Nanobody variants against a bacterial nucleotidyl transferase domain-containing protein

The target is a bacterial nucleotidyl transferase domain-containing protein. The binding site combines helices in its N-terminal portion with a strand and several loops, including the C-terminal tail. All structures and effects described here are predicted, and none is measured.

Target sequence: MKAIILAAGRGERMRPLTLKTPKPLLSVGNMTLIDHALYQLRIAGITDVVINVHHLGEQIMQHCGDGSAIGMCIQYSIENELLETGGGIYQALPLLGDKPFLVVSADVWTAYPLKQLTQKNVSGAHLVFVDNPDFHPKGDYGLDSKGIVHFDTSIKYTYANIAVLHPDLFRDEKAGVFRLSTVFHRAIKKGVMTGEHYTGVWHNVGTPNDLERLGPAHKYPLGLNGTTFPD

Starting nanobody: ELQLVESGGGLVQAGGSLTVSCAASGDILLLPFMGWSRQAPGKERELVAQINFLGTTYYADTVKGRFTISRDNAKNTLYLQMNSLKPEDTAMYYCAAKRSVGEPVYSHWGQGTQVTVSG

In silico complex, binder last:
């Protein structure tokens, strides 16, 4: 299975940090956000990766390289304008091929086990959902007891920015600027979208406060100075 | 289970150089962090060097500029090149690994290799 890491956002809520450093290269401890995404894919056994880039994309490409040193193959989809997530994935489809692929965001710090998605075969999509965070209290979609995604439910969950997509979801789209939600809404109407509810560790890193909240790992200065090791 | 086996310790003169090695029993690219720690007699362990899964390195201030951590991914081997050695560098040197990104401390350790710096 191939994967795409979504790394083309401008990181506007991280400004001024993101004026000179792209958000995927901001660090939690000794690991950048994009290092975390690459590691999670590597331990899941996914070695064929596409990264879409736009804002300060040259820095992302320099940092990640071609992936050969880490047993991966990394290709880049360079976006000359901001395409939104739908448009960005559409542009990357020639690199992703004609089979279901995994979507992850560089903005997400999670313990979600991506390996359980690597054998997922979908006709449309399968989404990972989380409980609604404070910044998104209304959520996105409902999930029934059979794992089918619905619009009109009394209880909604938040899309975790982790999904398996079939490239056929995009067959009626054109190159350009469009949201992934446009594609998801059609898939829901066709009844080809399933999902699961994850209750483990998940953070969407959107603001400097989100970095600080994760930063308790900095109180252990990488184990190099003053760290007490357990027995 | 992951096994870490250190080698290459010994006696060296002050100002000299030594390389210690750590053989891992598995794919070291599945480990988010590996490092070298040391323990001198009567002191607590201190981590002196770390390498992350992408090859980014970190060093304690006491060894920065003198020690170099590296790895050979094909051989699943971690190295510590120690230059300009001082008597204060005398310690048992341990190879260590973290098994997940969220771990605050190293959870997996080798048996250690002794480095003694004389003079």
């Amino acid at each position: 299975m191939k994967a795409i890491i979504l790394a083309a956002g401008r990181g506007e809520r991280m400004r001024p940090l993101t004026l000179k450093t792209p958000k995927p290269l901001l660090s939690v401890g000794n690991m950048t956000l994009i290092d975390h995404a690459l590691y999670q894919l590597r331990i899941a056994g996914i070695t064929d990766v596409v990264i879409n880039v736009h804002h300060l994309g040259e820095q992302i490409m320099q940092h990640c390289g071609d992936g050969s040193a880490i047993g991966m193959c990394i290709q880049y989809s360079i976006e000359n304008e901001l395409l939104e997530t739908g448009g960005g994935i559409y542009q990357a489809l020639p690199l992703l091929g004609d089979k279901p692929f995994l979507v992850v965001s560089a903005d997400v710090w999670t313990a979600y086990p991506l390996k359980q998605l690597t054998q997922k075969n979908v006709s449309g999509a399968h989404l990972v959902f989380v409980d609604n965070p404070d910044f998104h209290p209304k959520g996105d979609y409902g999930l029934d007891s059979k794992g089918i995604v619905h619009f009109d439910t009394s209880i909604k969950y938040t899309y975790a920015n982790i999904a398996v997509l079939h490239p056929d979801l995009f067959r009626d789209e054109k190159a350009g600027v469009f949201r992934l939600s446009t594609v998801f809404h059609r898939a829901i109407k066709k009844g080809v979208m399933t999902g699961e509810h994850y209750t483990g560790v998940w953070h969407n890193v959107g603001t400097p406060n989100d970095l600080e909240r994760l930063g308790p790992a900095h109180k252990y200065p990488l184990g190099l100075n003053g760290t007490t090791f357990p027995d | 289970e992951l096994q870490l086996v250190e080698s290459g310790g010994g006696l060296v003169q002050a100002g000299g150089s030594l390389t210690v090695s750590c053989a891992a029993s598995g794919d070291i690219l599945l480990l988010p962090f590996m490092g070298w720690s040391r323990q001198a007699p009567g002191k607590e362990r201190e981590l002196v060097a770390q390498i992350n899964f992408l090859g980014t390195t970190y060093y304690a201030d006491t060894v920065k500029g003198r020690f170099t951590i590296s790895r050979d991914n094909a051989k699943n081997t971690l190295y510590l090149q120690m230059n300009s050695l001082k008597p204060e560098d005398t310690a048992m040197y341990y190879c260590a690994a973290k098994r997940s990104v969220g771990e605050p401390v190293y959870s997996h350790w080798g048996q250690g290799t002794q480095v003694t710096v004389s003079g």

Numbering runs sequentially along each chain rather than following an antibody scheme. All mutations are in the binder, and each variant is built on and compared with the best design so far.

Variant 1 combines L29→M in CDR1 with Q50→W in CDR2. L29 rests against target I70, while Q50 grazes target N30. Modelling says the pair weakens the interface. No reliable binding pose emerges, so contacts cannot explain the loss, and the starting design stays.

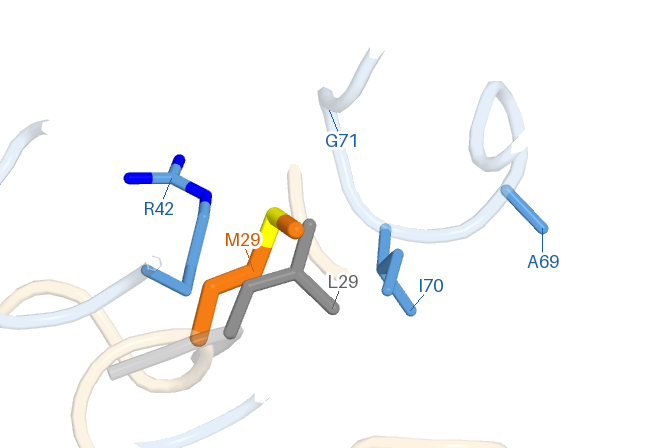
L29→M near target R42 and I70, with the old side chain gray, the new one orange and target residues blue. Each close-up shows one of several predicted models, with close polar atoms joined by dashes; the text follows the consensus of the predictions, so the two can differ.

Variant 2 introduces G102→F in CDR3, where the glycine has no stable contact with the target. Carrying it, the nanobody is predicted to bind far more strongly, and the mutation is kept. The new ring lies against target H36, W109, T110, A111 and V201, probably filling a largely nonpolar patch that glycine leaves vacant.

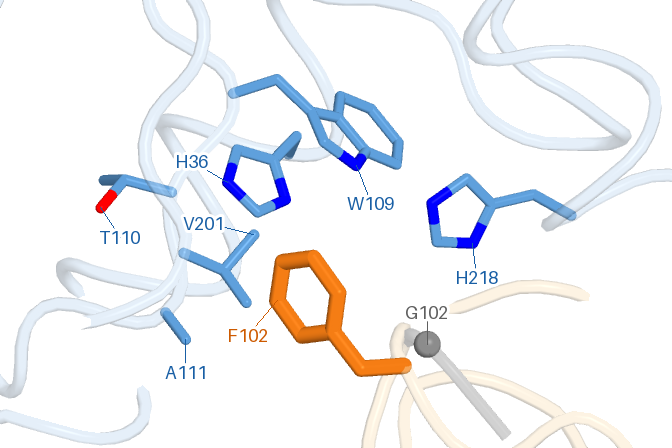
G102→F with target H36, W109, T110, A111 and V201.

Variant 3 pairs Q50→E with V105→H in CDR3. Q50 only brushes target N30, and V105 contacts target N225. The predicted effect on binding is favorable, and both are carried forward. E50 hydrogen-bonds to target N30 and meets target F229, whereas H105 scarcely reaches target G223. A carboxylate accepting a hydrogen bond from the asparagine amide could explain the gain, but this variant does not separate the two mutations.

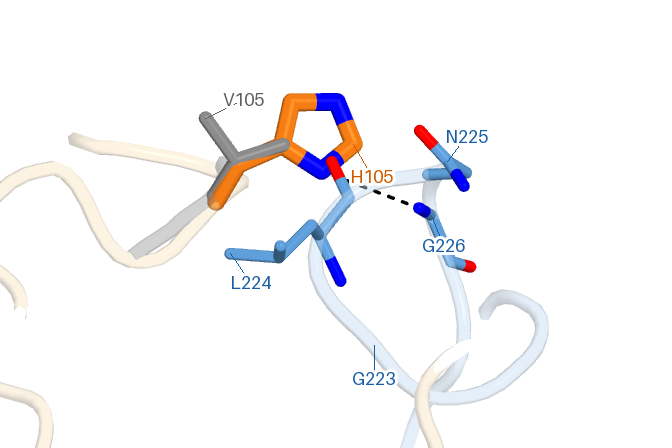
V105→H beside target G223 and N225.

Variant 4 makes D27→E in CDR1 and V101→I in CDR3. D27 forms a salt bridge with target R42, and V101 sits against target M31, Y39 and W109. The model indicates a weaker interface. The pose shifts, E27 loses the salt bridge, and I101 trades target W109 for H36. Each side chain grows by just one carbon, suggesting that at least one position is sensitive to size.

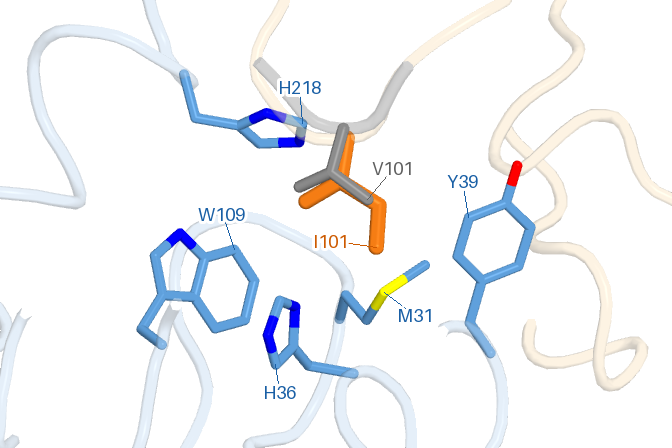
V101→I with target M31, H36, Y39 and W109.

Variant 5, E50→W, replaces the glutamate that hydrogen-bonds to target N30 and touches target F229. It is expected to bind far more weakly than the best design so far. W50 lies against target N30 and P221 in an altered pose, without the hydrogen bond. The bulky indole probably displaces the binder at a spot better suited to a polar group.

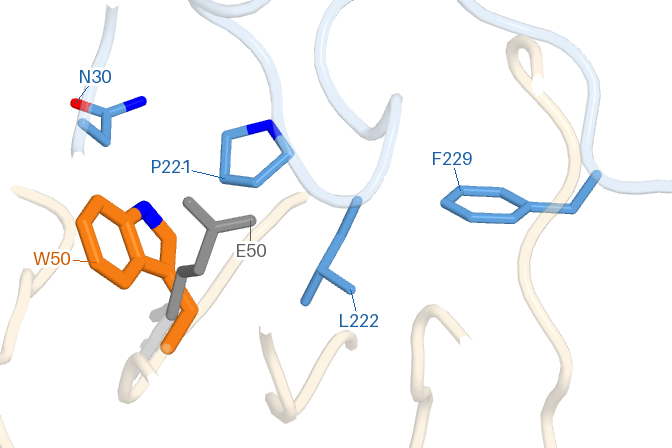
E50→W near target N30, P221 and F229.

Variant 6 carries L29→Q and P32→Y, both in CDR1, where the old residues touch target I70 and Y39, respectively. The computed effect on binding is strongly unfavorable. The binder cannot be placed with confidence, so explanations are speculative: glutamine may suit an isoleucine partner poorly, or the loop may depend on proline for its shape.

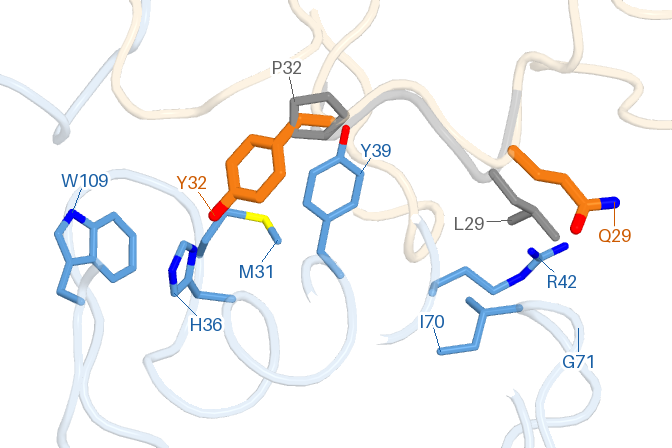
L29→Q and P32→Y near target Y39, R42 and I70.

Variant 7 combines F53→N and Y58→W in CDR2. F53 nestles among target L38, Y39, R42 and I70; Y58 touches target N30 and F229 and hydrogen-bonds to the former's backbone. Modelling says these changes greatly weaken the interface. No dependable pose is obtained. Loss of nonpolar packing at position 53 is a plausible cause, though the larger ring at 58 may contribute.

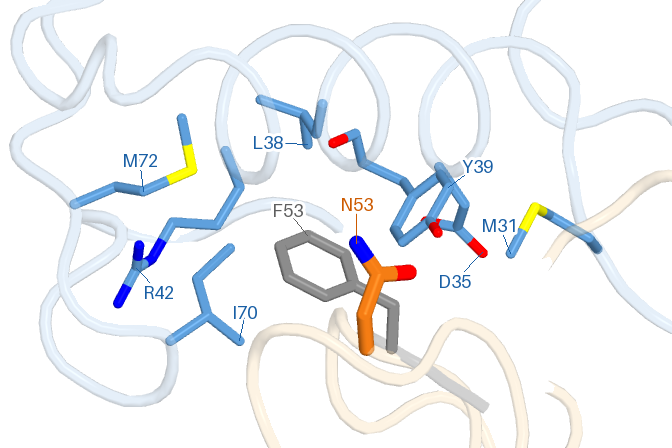
F53→N with target L38, Y39, R42 and I70.

Variant 8, F102→N, replaces the ring contacting target H36, W109, T110, A111 and V201. The resulting nanobody is predicted to be a far weaker binder. Its pose changes, and N102 merely skims target W109, A111, A217 and H218. A short polar amide apparently cannot cover the surface that phenylalanine buries.

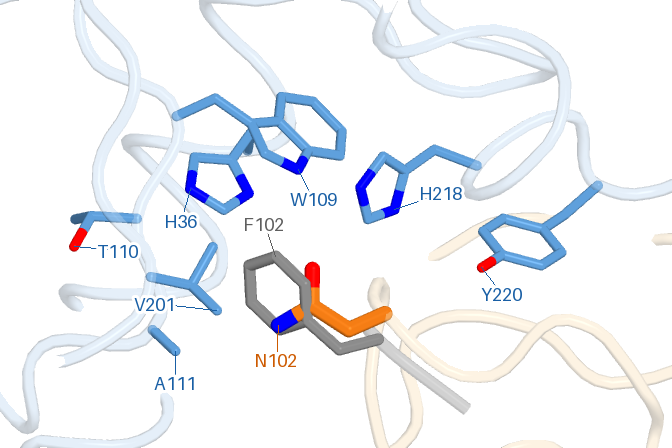
F102→N with target W109, A111, V201 and H218.

Variant 9 makes F53→Y and Y58→V, changing the rings that meet target L38, Y39, R42 and I70, and target N30 and F229, respectively. The prediction for binding is strongly unfavorable. In a shifted pose, Y53 hydrogen-bonds to the backbone of target D35 and Y39 but leaves target L38 and R42, while V58 loses the hydrogen bond to the backbone of target N30. The new polar contacts seemingly fail to repay these losses, and either mutation could be responsible.

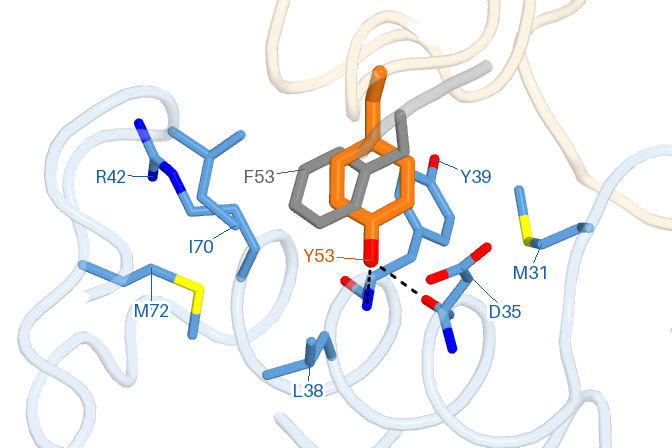
F53→Y with target D35, L38, Y39 and R42.

Variant 10 joins N52→L and F53→V in CDR2. N52 hydrogen-bonds to the backbone of target N30, and F53 spans the helix bearing target Y39 and the loop bearing target I70. The modelled interface becomes much weaker. The binder moves, with L52 touching target M31 and V53 retaining only target Y39. Leucine's side chain cannot hydrogen-bond and valine has little reach, so both may contribute.

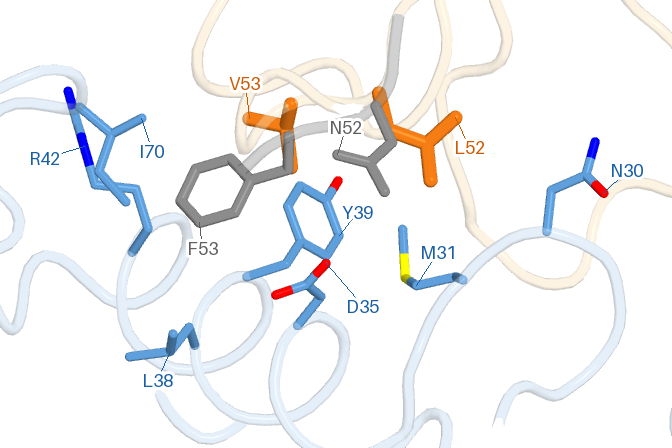
N52→L and F53→V near target N30, M31 and Y39.

Variant 11 pairs P32→I with F102→Y. P32 leans on target Y39, and F102 occupies the patch around target W109. This nanobody is expected to bind far more weakly. I32 adds a contact with target M31; Y102 hydrogen-bonds to target W109 and the backbone of target T110 but loses target H36. The contacts do not readily explain so large a drop, which might reflect the cost of burying a hydroxyl or of removing proline's rigidity.

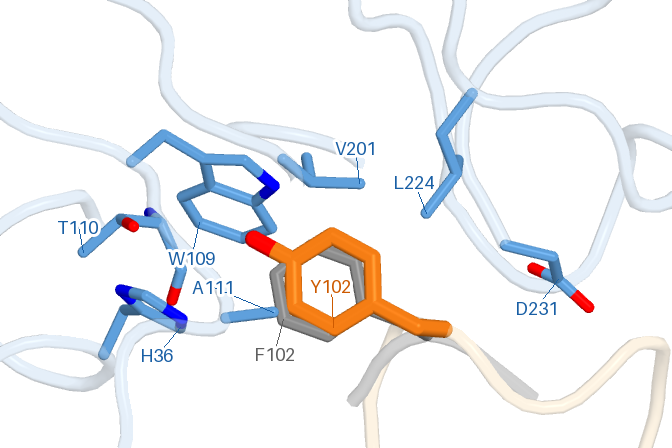
F102→Y with target H36, W109 and T110.

Variant 12 introduces L29→F and Y58→N, replacing residues that contact target I70 and target N30 and F229, respectively. The computed effect on binding is unfavorable. F29 meets target R42 and I43 instead of I70, and binder D27 loses its salt bridge to target R42. N58 hydrogen-bonds to target N30 and still touches target F229. Crowding by the new ring is one possible cause, although neither mutation is tested alone.

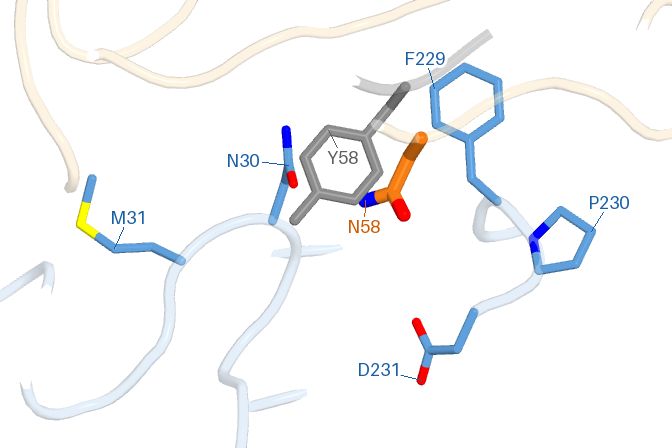
Y58→N near target N30 and F229.

Variant 13, F53→M, changes only the ring lying among target L38, Y39, R42 and I70. The model says it greatly weakens the interface. M53 keeps those partners except target I70, the pose shifts, and binder L30 loses its backbone hydrogen bond to target Y39. Since methionine is also nonpolar, the shape and rigidity of the phenyl ring probably matter.

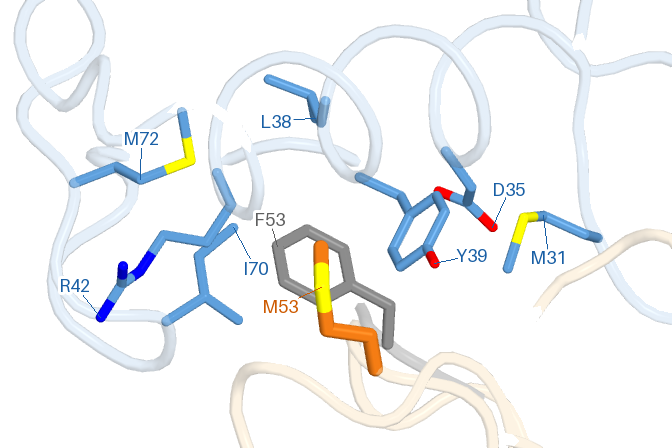
F53→M with target L38, Y39, R42 and I70.

Variant 14 combines L30→F in CDR1 with R99→G in CDR3. L30 touches target I43 and hydrogen-bonds through its backbone to target Y39, which R99 only grazes. Binding is predicted to be weaker than for the best design so far. F30 keeps the hydrogen bond but loses target I43, G99 still brushes target Y39, and the salt bridge from binder D27 disappears as the pose moves. A poorly fitting ring or a more flexible CDR3 could be responsible.

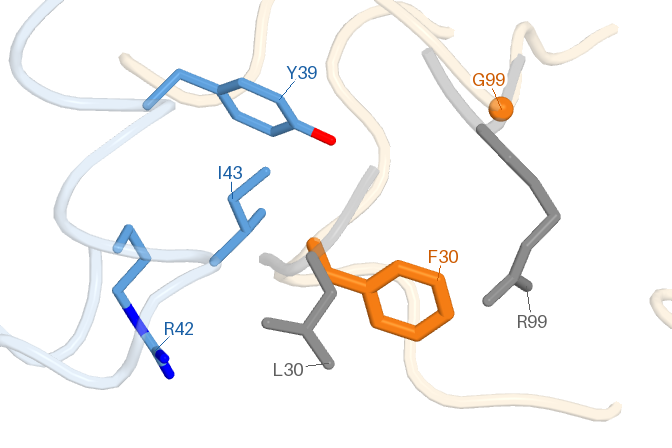
L30→F and R99→G near target Y39, R42 and I43.

Variant 15, F102→Q, alters the side chain seated against target H36, W109, T110, A111 and V201. The predicted effect on binding is strongly unfavorable. In a displaced pose, Q102 hydrogen-bonds to the backbone of target T110 and packs only against target A111. A polar contact appears to be a poor substitute for broad aromatic packing here.

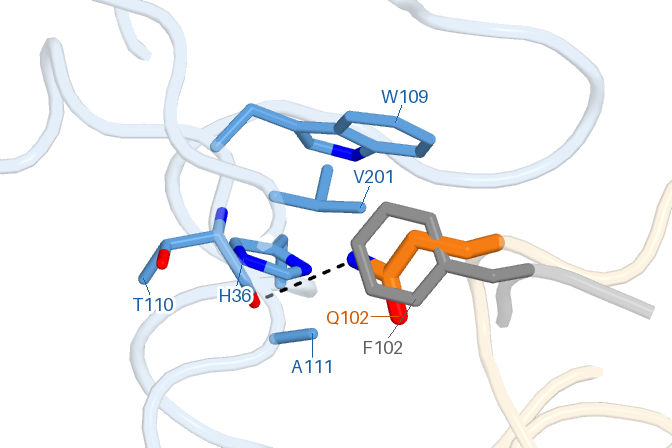
F102→Q with target W109, T110 and A111.

Variant 16 makes L54→M in CDR2 and H105→V, which restores the starting residue. L54 contacts target D35, H63 and I70, while H105 lightly brushes target G223. Modelling says the pair strengthens the interface, and both are kept. M54 exchanges target H63 for L38, V105 rests on target T227, and binder E50 loses target F229. The flexible methionine may fit better beside the helix, or valine may suit the tail, but their contributions are not separated.

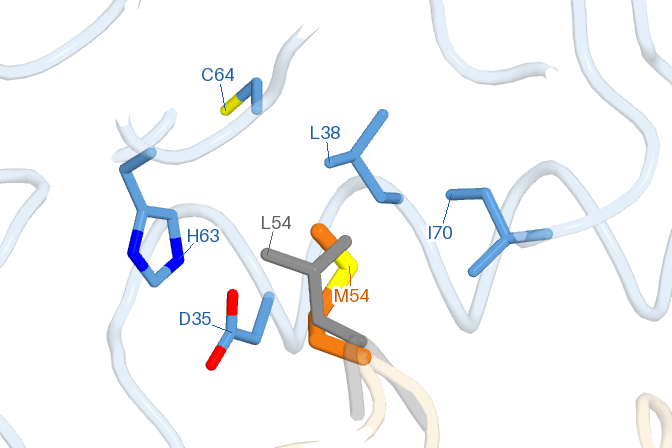
L54→M with target D35, L38, H63 and I70.

Variant 16 is the best design overall. It differs from the start by Q50→E, L54→M and G102→F, and is predicted to bind far better, with a confidently modelled interface.

Final nanobody: ELQLVESGGGLVQAGGSLTVSCAASGDILLLPFMGWSRQAPGKERELVAEINFMGTTYYADTVKGRFTISRDNAKNTLYLQMNSLKPEDTAMYYCAAKRSVFEPVYSHWGQGTQVTVSG

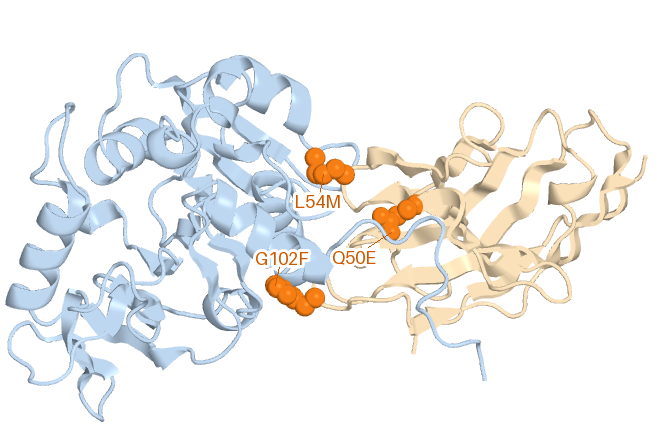
The final complex, with the target pale blue, the binder pale orange and side chains that differ from the start as orange spheres.

For this target, the predictions favor two phenylalanine anchors on the binder: F53 against target L38, Y39, R42 and I70, and F102 against target H36, W109, T110, A111 and V201. Every variant replacing either fares far worse, with the clearest evidence coming from methionine at 53 and the amides at 102, each tested alone. Binder E50, N52 and Y58 supply hydrogen bonds around target N30, and binder D27 provides a short acidic partner for target R42. Moderately sized nonpolar residues complete the favored binder surface at L29, L30, P32, M54, V101 and V105, although these preferences, like those at 27, 52 and 58, rest on paired mutations. The predictions argue against tryptophan at 50, against bulkier side chains at the CDR1 positions tested, and against giving up anchor packing for extra hydrogen bonds.